Nanobody mutations against a bacterial tRNA methyltransferase

The target is a putative bacterial tRNA (cytidine(34)-2'-O)-methyltransferase: MNPPPQPCFNIVLVAPEIPQNTGSIGRLCVCVDAALHLIKPLGFSLDEAHLRRAGLDYWPYLNWSLYENWNDFLARNNNPENMIFCSTKTTQNLYECTLRPGDWLVFGNEGHGLPPDFYEKYADKLFTIPMPGQHARSHNLANAVSIALYEGLRQMYWSKVL

The starting binder is a nanobody, numbered sequentially along its chain: QVQLQESGGGLVQPGGSLRLSCAASGDVFRIVLMGWYRQSPGKQRELVATIGKRGVTGHVYSVKGRFTISRENAKNAWYLQMNSLKPEDTGVYYCHALADDYGESWGQGTQVTVSS

Modelled complex:
Amino acid sequence: MNPPPQPCFNIVLVAPEIPQNTGSIGRLCVCVDAALHLIKPLGFSLDEAHLRRAGLDYWPYLNWSLYENWNDFLARNNNPENMIFCSTKTTQNLYECTLRPGDWLVFGNEGHGLPPDFYEKYADKLFTIPMPGQHARSHNLANAVSIALYEGLRQMYWSKVL
Amino acid sequence: QVQLQESGGGLVQPGGSLRLSCAASGDVFRIVLMGWYRQSPGKQRELVATIGKRGVTGHVYSVKGRFTISRENAKNAWYLQMNSLKPEDTGVYYCHALADDYGESWGQGTQVTVSS
């Protein structure tokens, strides 16, 4: 098996609000060598003391970047074309998507989801994670990232399962 | 502030058709995403179809090929054409709008009943 490209995926969090979710996602990214991209405004501080109080001792090993806004993110990454966007307000499910190494998996924040203008700007790049439970409303952000990231890994390494 | 009003629901036989309409008023120029949801008895409200400002549509698998969402910008309205209706399509149908300030608006719901 060839080693995965680095990073295997790019995880993009737009204006994340809850440090524990970002912390869990950061740990996940270290575990699989994914890159983490954080787009301001953040609902928490990234100073080292605050991160340590949140239990993020892996942070020095994390491949992460911080951006002032969406346009800054696009400019510094040469306008990535292989982005997909997670939302409950779309009909294409995750398992219908083809996920390729180095793809950009974009997630909205805990309170509001994706910026509303993304639904027009990126209308053809949206996906949802199915929720078959009778009382489901949305996945927790860290859980959504974990599900999407591991579907991408499954496609890269284990696509002949089922 | 966006206000939504549905119409067009009713009782139909299996295989029949209905056309639901949603009329929007208020700050309609702020709407960036329009849609239809439905709620069957004992279940939560689920997405059926979406249409964006530039006309890009999406339909859930269970209605693809039978239902078509469309919009009429001049009237600030969007529609759900429902063909080949099945008993499992029974439920209350709600129109939905997402505004550019994260505001979401819902209609009051219109009942669709498919039975012989």

All structures and outcomes here are computed predictions, and none is a laboratory measurement.

Round 1. With Tyr102→Phe/Glu104→Asp, both in CDR3, predicted affinity falls sharply. In the starting design, Tyr102 rests against the target's His112, Pro115 and Pro116, and Glu104 forms a salt bridge with its Lys89. The variant has no reliable pose, so the lost hydroxyl and the shortened acid are both suspects.

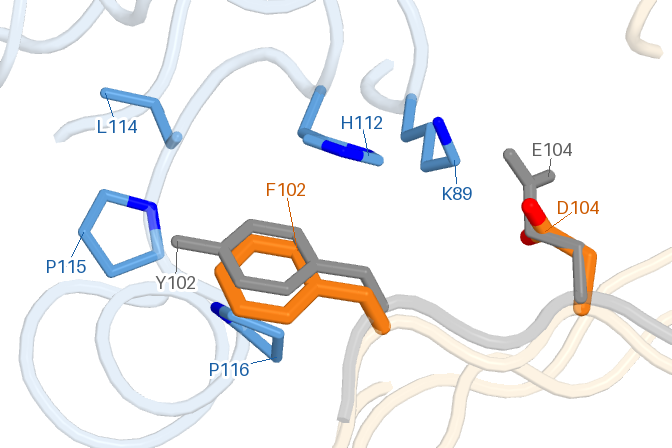
Tyr102→Phe/Glu104→Asp near target Lys89, His112, Pro115 and Pro116, with old side chains gray, new ones orange and target residues blue. Throughout, dashed lines are the polar contacts of just the one model drawn; the discussion ignores those that don't recur across predictions.

Round 2. Val32→Ala in CDR1 is predicted to weaken binding. Valine packs against the target's Pro116, and alanine may be too short to cover that ring, though the variant's placement is too uncertain to tell.

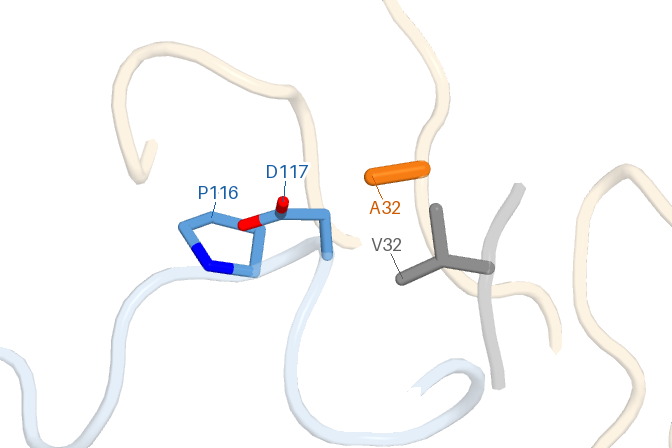
Val32→Ala beside target Pro116 and Asp117.

Round 3. Thr50→Asp in CDR2 is strongly disfavored by the calculation. Threonine only grazes the target's Lys89 and Thr91, and the variant does not dock convincingly. Despite the nearby lysine, a carboxylate here may give up more in hydration than it recovers.

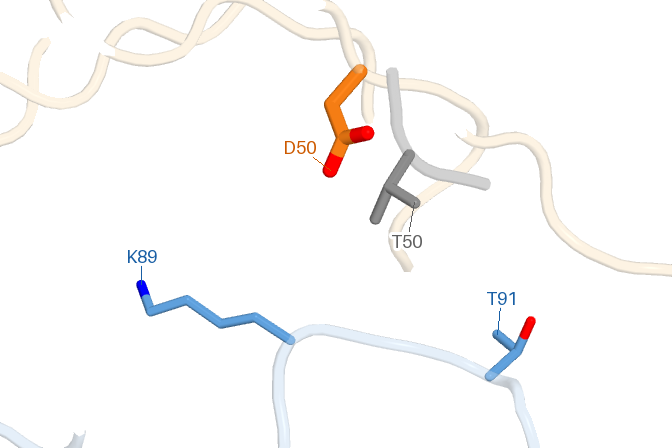
Thr50→Asp beside target Lys89 and Thr91.

Round 4. Leu98→Phe/Ala99→Gly in CDR3 makes the modelled interaction stronger, and this variant replaces the starting design as the incumbent. Phe98 meets the same target residues as leucine, Lys89, Pro116 and Tyr119, perhaps filling the space among them better. Binder residue 99 just brushes Pro116 either way. The nanobody's framework Gln44 trades its contacts with target His135 for a hydrogen bond to the target's Gly133 backbone. This round cannot divide the credit between the mutations.

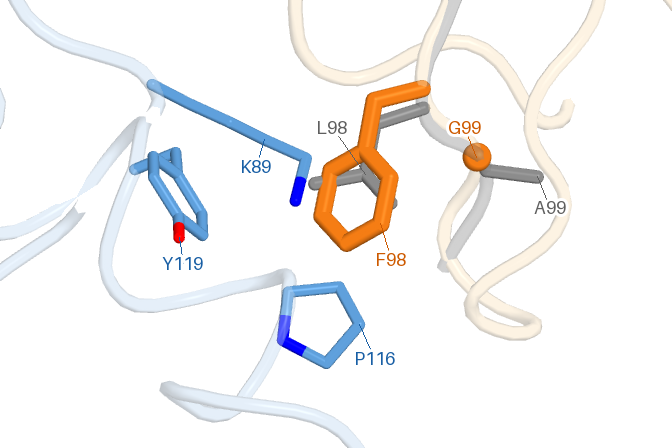
Leu98→Phe/Ala99→Gly with target Lys89, Pro116 and Tyr119.

Round 5. After Lys53→Gly in CDR2, predicted binding is improved, and the mutation is carried forward. Lysine lies against the target's Glu120 without forming a salt bridge, whereas glycine makes a backbone-to-backbone hydrogen bond with the target's Tyr119. Removing the side chain probably lets the loop settle against this helix. Elsewhere in the binder, Val32 gains packing on Glu120 while Arg54 loses it, and Gln44 returns from target Gly133 to His135.

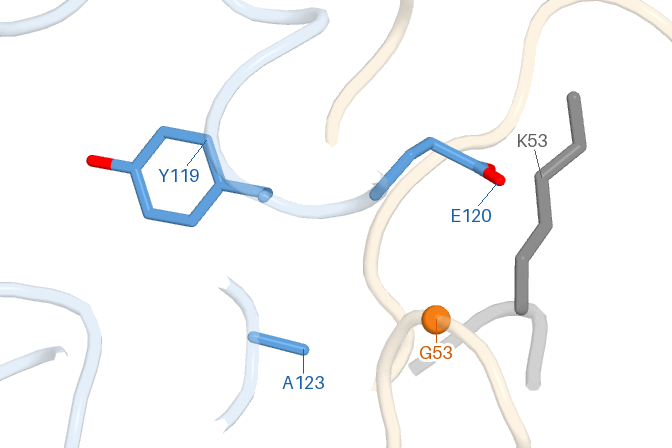
Lys53→Gly near target Tyr119, Glu120 and Ala123, with the old binder overlaid on the new pose.

Round 6. Gly52→Ser/Arg54→Asp in CDR2 greatly reduces predicted binding. Gly52 has only glancing contact with the target's Tyr119 and Ala123. Arg54 hydrogen-bonds to the target backbone at Glu120 and Lys121 and forms a salt bridge with its Asp124. No dependable pose emerges, but an aspartate facing that acid is a plausible cause. The serine's share is unknown.

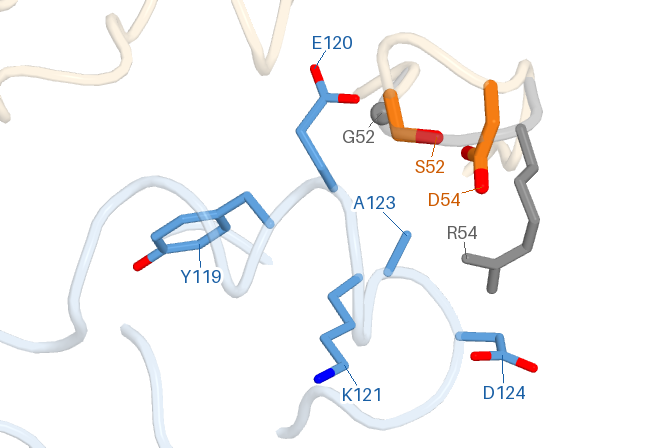
Gly52→Ser/Arg54→Asp overlaid on the earlier pose, near target Tyr119, Glu120, Lys121, Ala123 and Asp124.

Round 7. The modelled interaction gets much weaker with Val56→Ala/Tyr102→Trp. In the incumbent, CDR2's Val56 sits against the target's Ala123 and Asp124, while Tyr102 covers its His112, Pro115 and Pro116. The variant cannot be placed with confidence. Lost packing from the smaller alanine and crowding by the larger tryptophan are both possible.

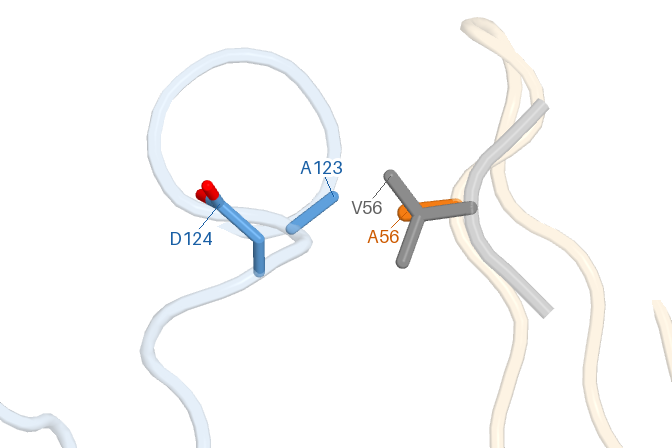
Val56→Ala overlaid on the earlier pose, beside target Ala123 and Asp124.

Round 8. Arg54→Asp/Glu104→Ser is predicted to weaken binding severely. The pair removes the side chains behind both salt bridges, to the target's Asp124 and Lys89, and leaves no trustworthy pose. Arg54→Asp has now appeared in two large predicted losses, though never alone.

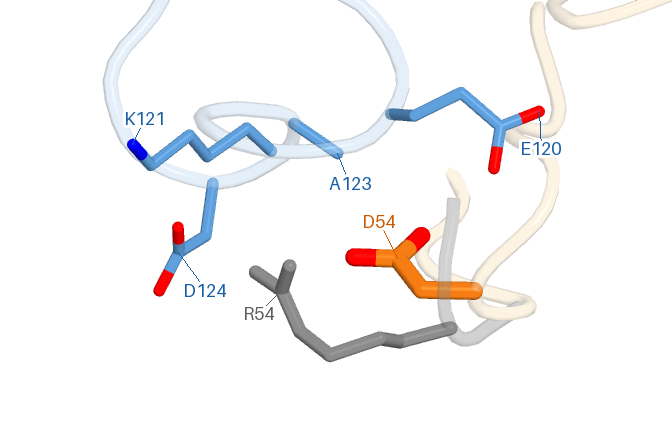
Arg54→Asp overlaid on the earlier pose, near target Glu120, Lys121, Ala123 and Asp124.

Round 9. With Tyr102→Phe alone, predicted affinity falls steeply. Phenylalanine keeps the ring that lies against the target's His112, Pro115 and Pro116, yet the pose becomes unreliable. The hydroxyl therefore seems to matter, although the modelled contacts show no hydrogen bond that would explain why. This mutation could account for round 1 by itself.

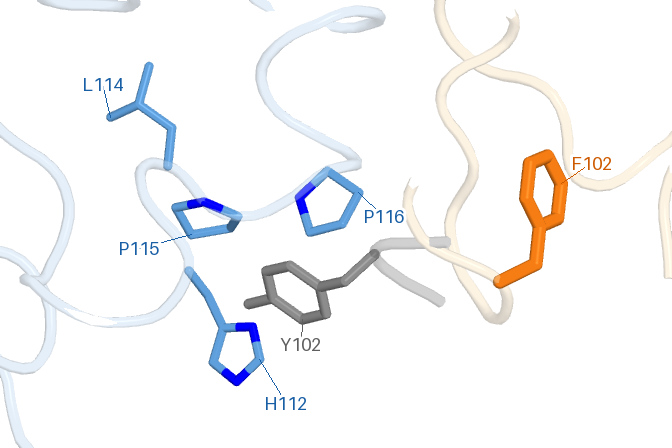
Tyr102→Phe overlaid on the earlier pose, near target His112, Leu114, Pro115 and Pro116.

Round 10. Gly53→Trp is heavily disfavored by the calculation. Glycine holds the binder's backbone within hydrogen-bonding distance of the target's Tyr119, and the tryptophan variant finds no settled position. As with the original lysine, a side chain may obstruct this close approach.

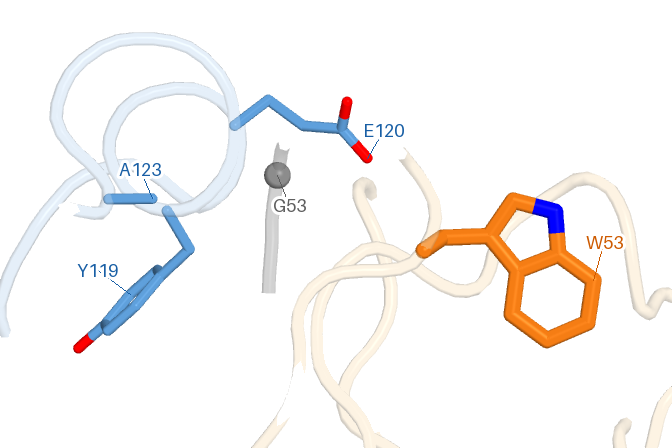
Gly53→Trp overlaid on the earlier pose, near target Tyr119, Glu120 and Ala123.

Round 11. Under Gly52→Asn/Phe98→Tyr, predicted binding is reduced. Asn52 reaches further than glycine, hydrogen-bonding to the target's Tyr119 backbone and packing on its Glu120, but the binder's Gly53 shifts its own bond from Tyr119 to Glu120. Tyr98 keeps phenylalanine's three target partners. The binder also loses Val32's packing on Glu120 and Gln44's bond to the target's Ala136 backbone. The new polar groups may displace good contacts, but neither mutation can be singled out.

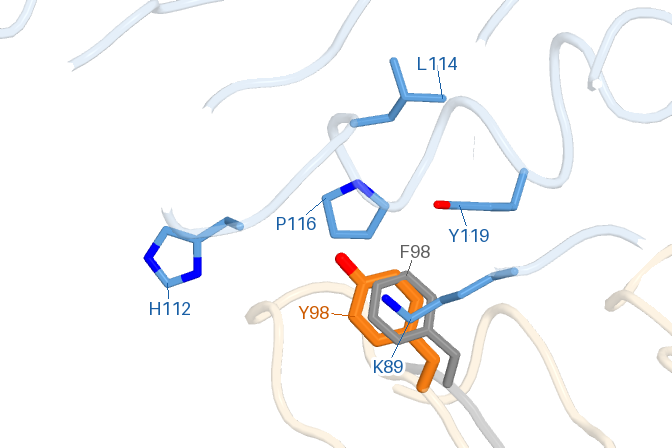
Phe98→Tyr among target Lys89, His112, Leu114, Pro116 and Tyr119.

Round 12. Asp100→Trp/Tyr102→Thr in CDR3 makes the modelled interaction far weaker. Asp100 scarcely reaches the target's Pro116, while Tyr102 covers that proline, Pro115 and His112. The variant's pose is unresolved. Given round 9, losing the tyrosine may be enough, so little is learned about the tryptophan.

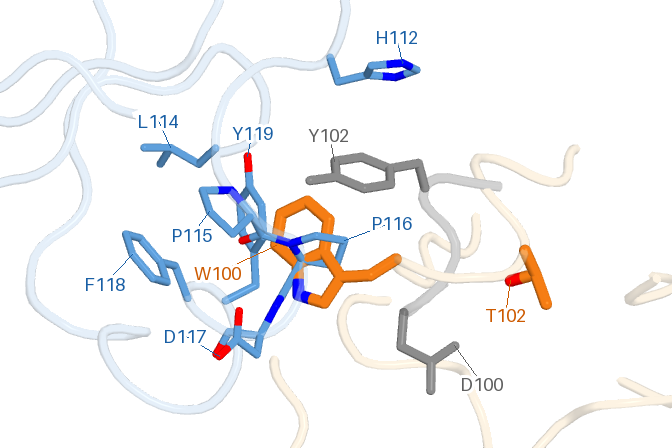
Asp100→Trp/Tyr102→Thr overlaid on the earlier pose, near target His112, Pro115, Pro116 and Tyr119.

Round 13. Predicted affinity drops a long way with Gly53→Ser/Glu104→Asp. Asp104 preserves the salt bridge to the target's Lys89. Ser53, however, loses glycine's backbone bond to target Tyr119 and only skims Glu120. This suggests that even a small side chain is unwelcome at binder position 53, though the shorter acid may contribute.

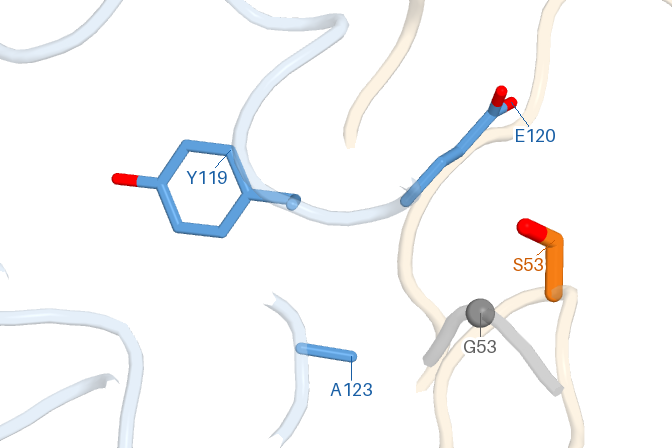
Gly53→Ser near target Tyr119, Glu120 and Ala123.

Round 14. Gly52→Leu/Gly103→Ala is favored by the calculation and becomes the incumbent. Where Gly52 hardly meets the target, leucine packs against its Ala123 and Leu126, a natural nonpolar match. Binder residue 103, in CDR3, has no steady target contact before or after. The binder gains backbone hydrogen bonds from Gln44 to target Gln134 and from Arg54 to target Glu120, while Val32 loses its packing on Glu120. Leucine is the likelier contributor, but alanine could help by stiffening CDR3.

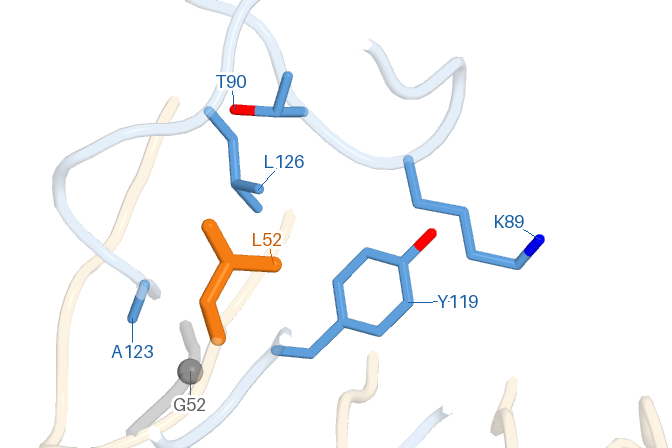
Gly52→Leu with target Lys89, Thr90, Tyr119, Ala123 and Leu126.

Round 15. Gly99→Ala leaves predicted binding essentially unchanged, and the incumbent keeps glycine. Both residues make only marginal contact with the target's Pro116. Since this reverses half of round 4 at no evident cost, Phe98 probably supplied that gain.

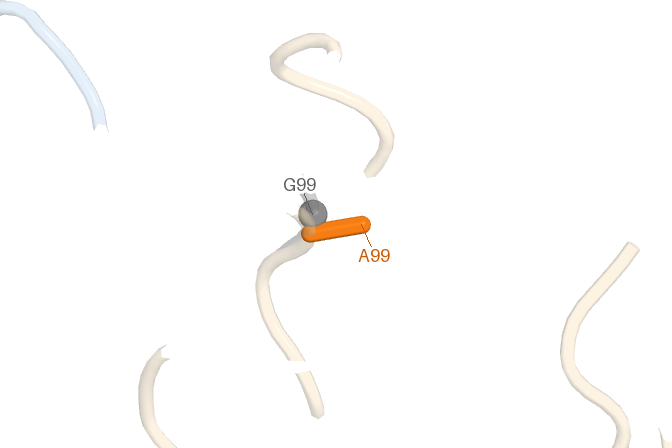
Gly99→Ala, with no target residue near enough to be drawn.

Round 16. With Arg54→Gln/Val56→Phe in CDR2, predicted binding is greatly reduced. Gln54 makes no lasting contact, giving up arginine's hydrogen bonds to the target's Glu120 and Lys121 and its salt bridge to Asp124. Phe56 lies against target Glu120 instead of valine's partner, Ala123. Losing the charged anchor and adding bulk could each dislodge the loop.

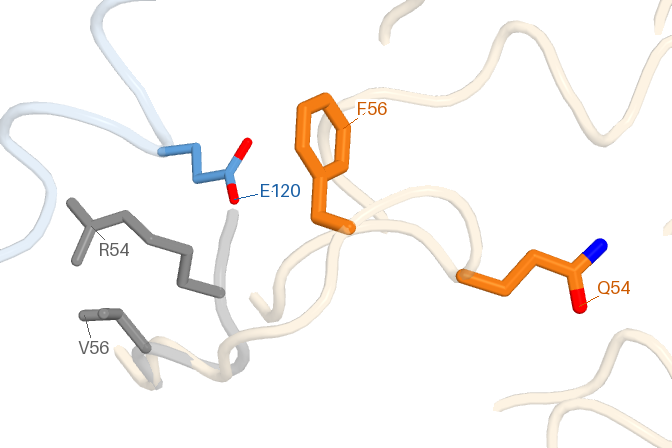
Arg54→Gln/Val56→Phe near target Glu120, with the old binder overlaid on the new pose.

The best design overall comes from round 14 and carries Gly52→Leu/Lys53→Gly/Leu98→Phe/Ala99→Gly/Gly103→Ala. Its predicted binding is far stronger than the starting design's, and its interface is modelled with moderate confidence.

Its sequence is: QVQLQESGGGLVQPGGSLRLSCAASGDVFRIVLMGWYRQSPGKQRELVATILGRGVTGHVYSVKGRFTISRENAKNAWYLQMNSLKPEDTGVYYCHAFGDDYAESWGQGTQVTVSS

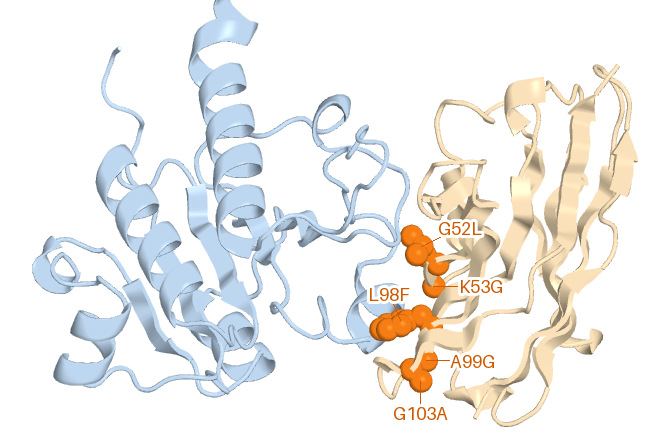
The final complex, with the target pale blue, the binder pale orange and side chains that differ from the start as orange spheres.

Against this target, the predictions favor a CDR2 that fits closely along the target's Tyr119 to Leu126. That means nonpolar leucine at binder position 52, glycine at 53 for the backbone bond, arginine at 54 facing the target's Asp124, and valine at 56. In CDR3 they favor phenylalanine at 98 among the target's Lys89, Pro116 and Tyr119, tyrosine specifically at 102 over its Pro115 and Pro116, and an acid at 104 for its Lys89. Position 99 accepts glycine or alanine. The binder's Leu33, Gln44, Leu47, His59 and Val60 also contact the target but remain untested.

The calculation disfavors alanine at binder position 32, aspartate at 50, lysine or tryptophan at 53, and phenylalanine at 102. The cases against serine at 53, polar residues at 52, tyrosine at 98 and replacing Arg54, Val56 or Glu104 are less certain, because each rests on paired mutations.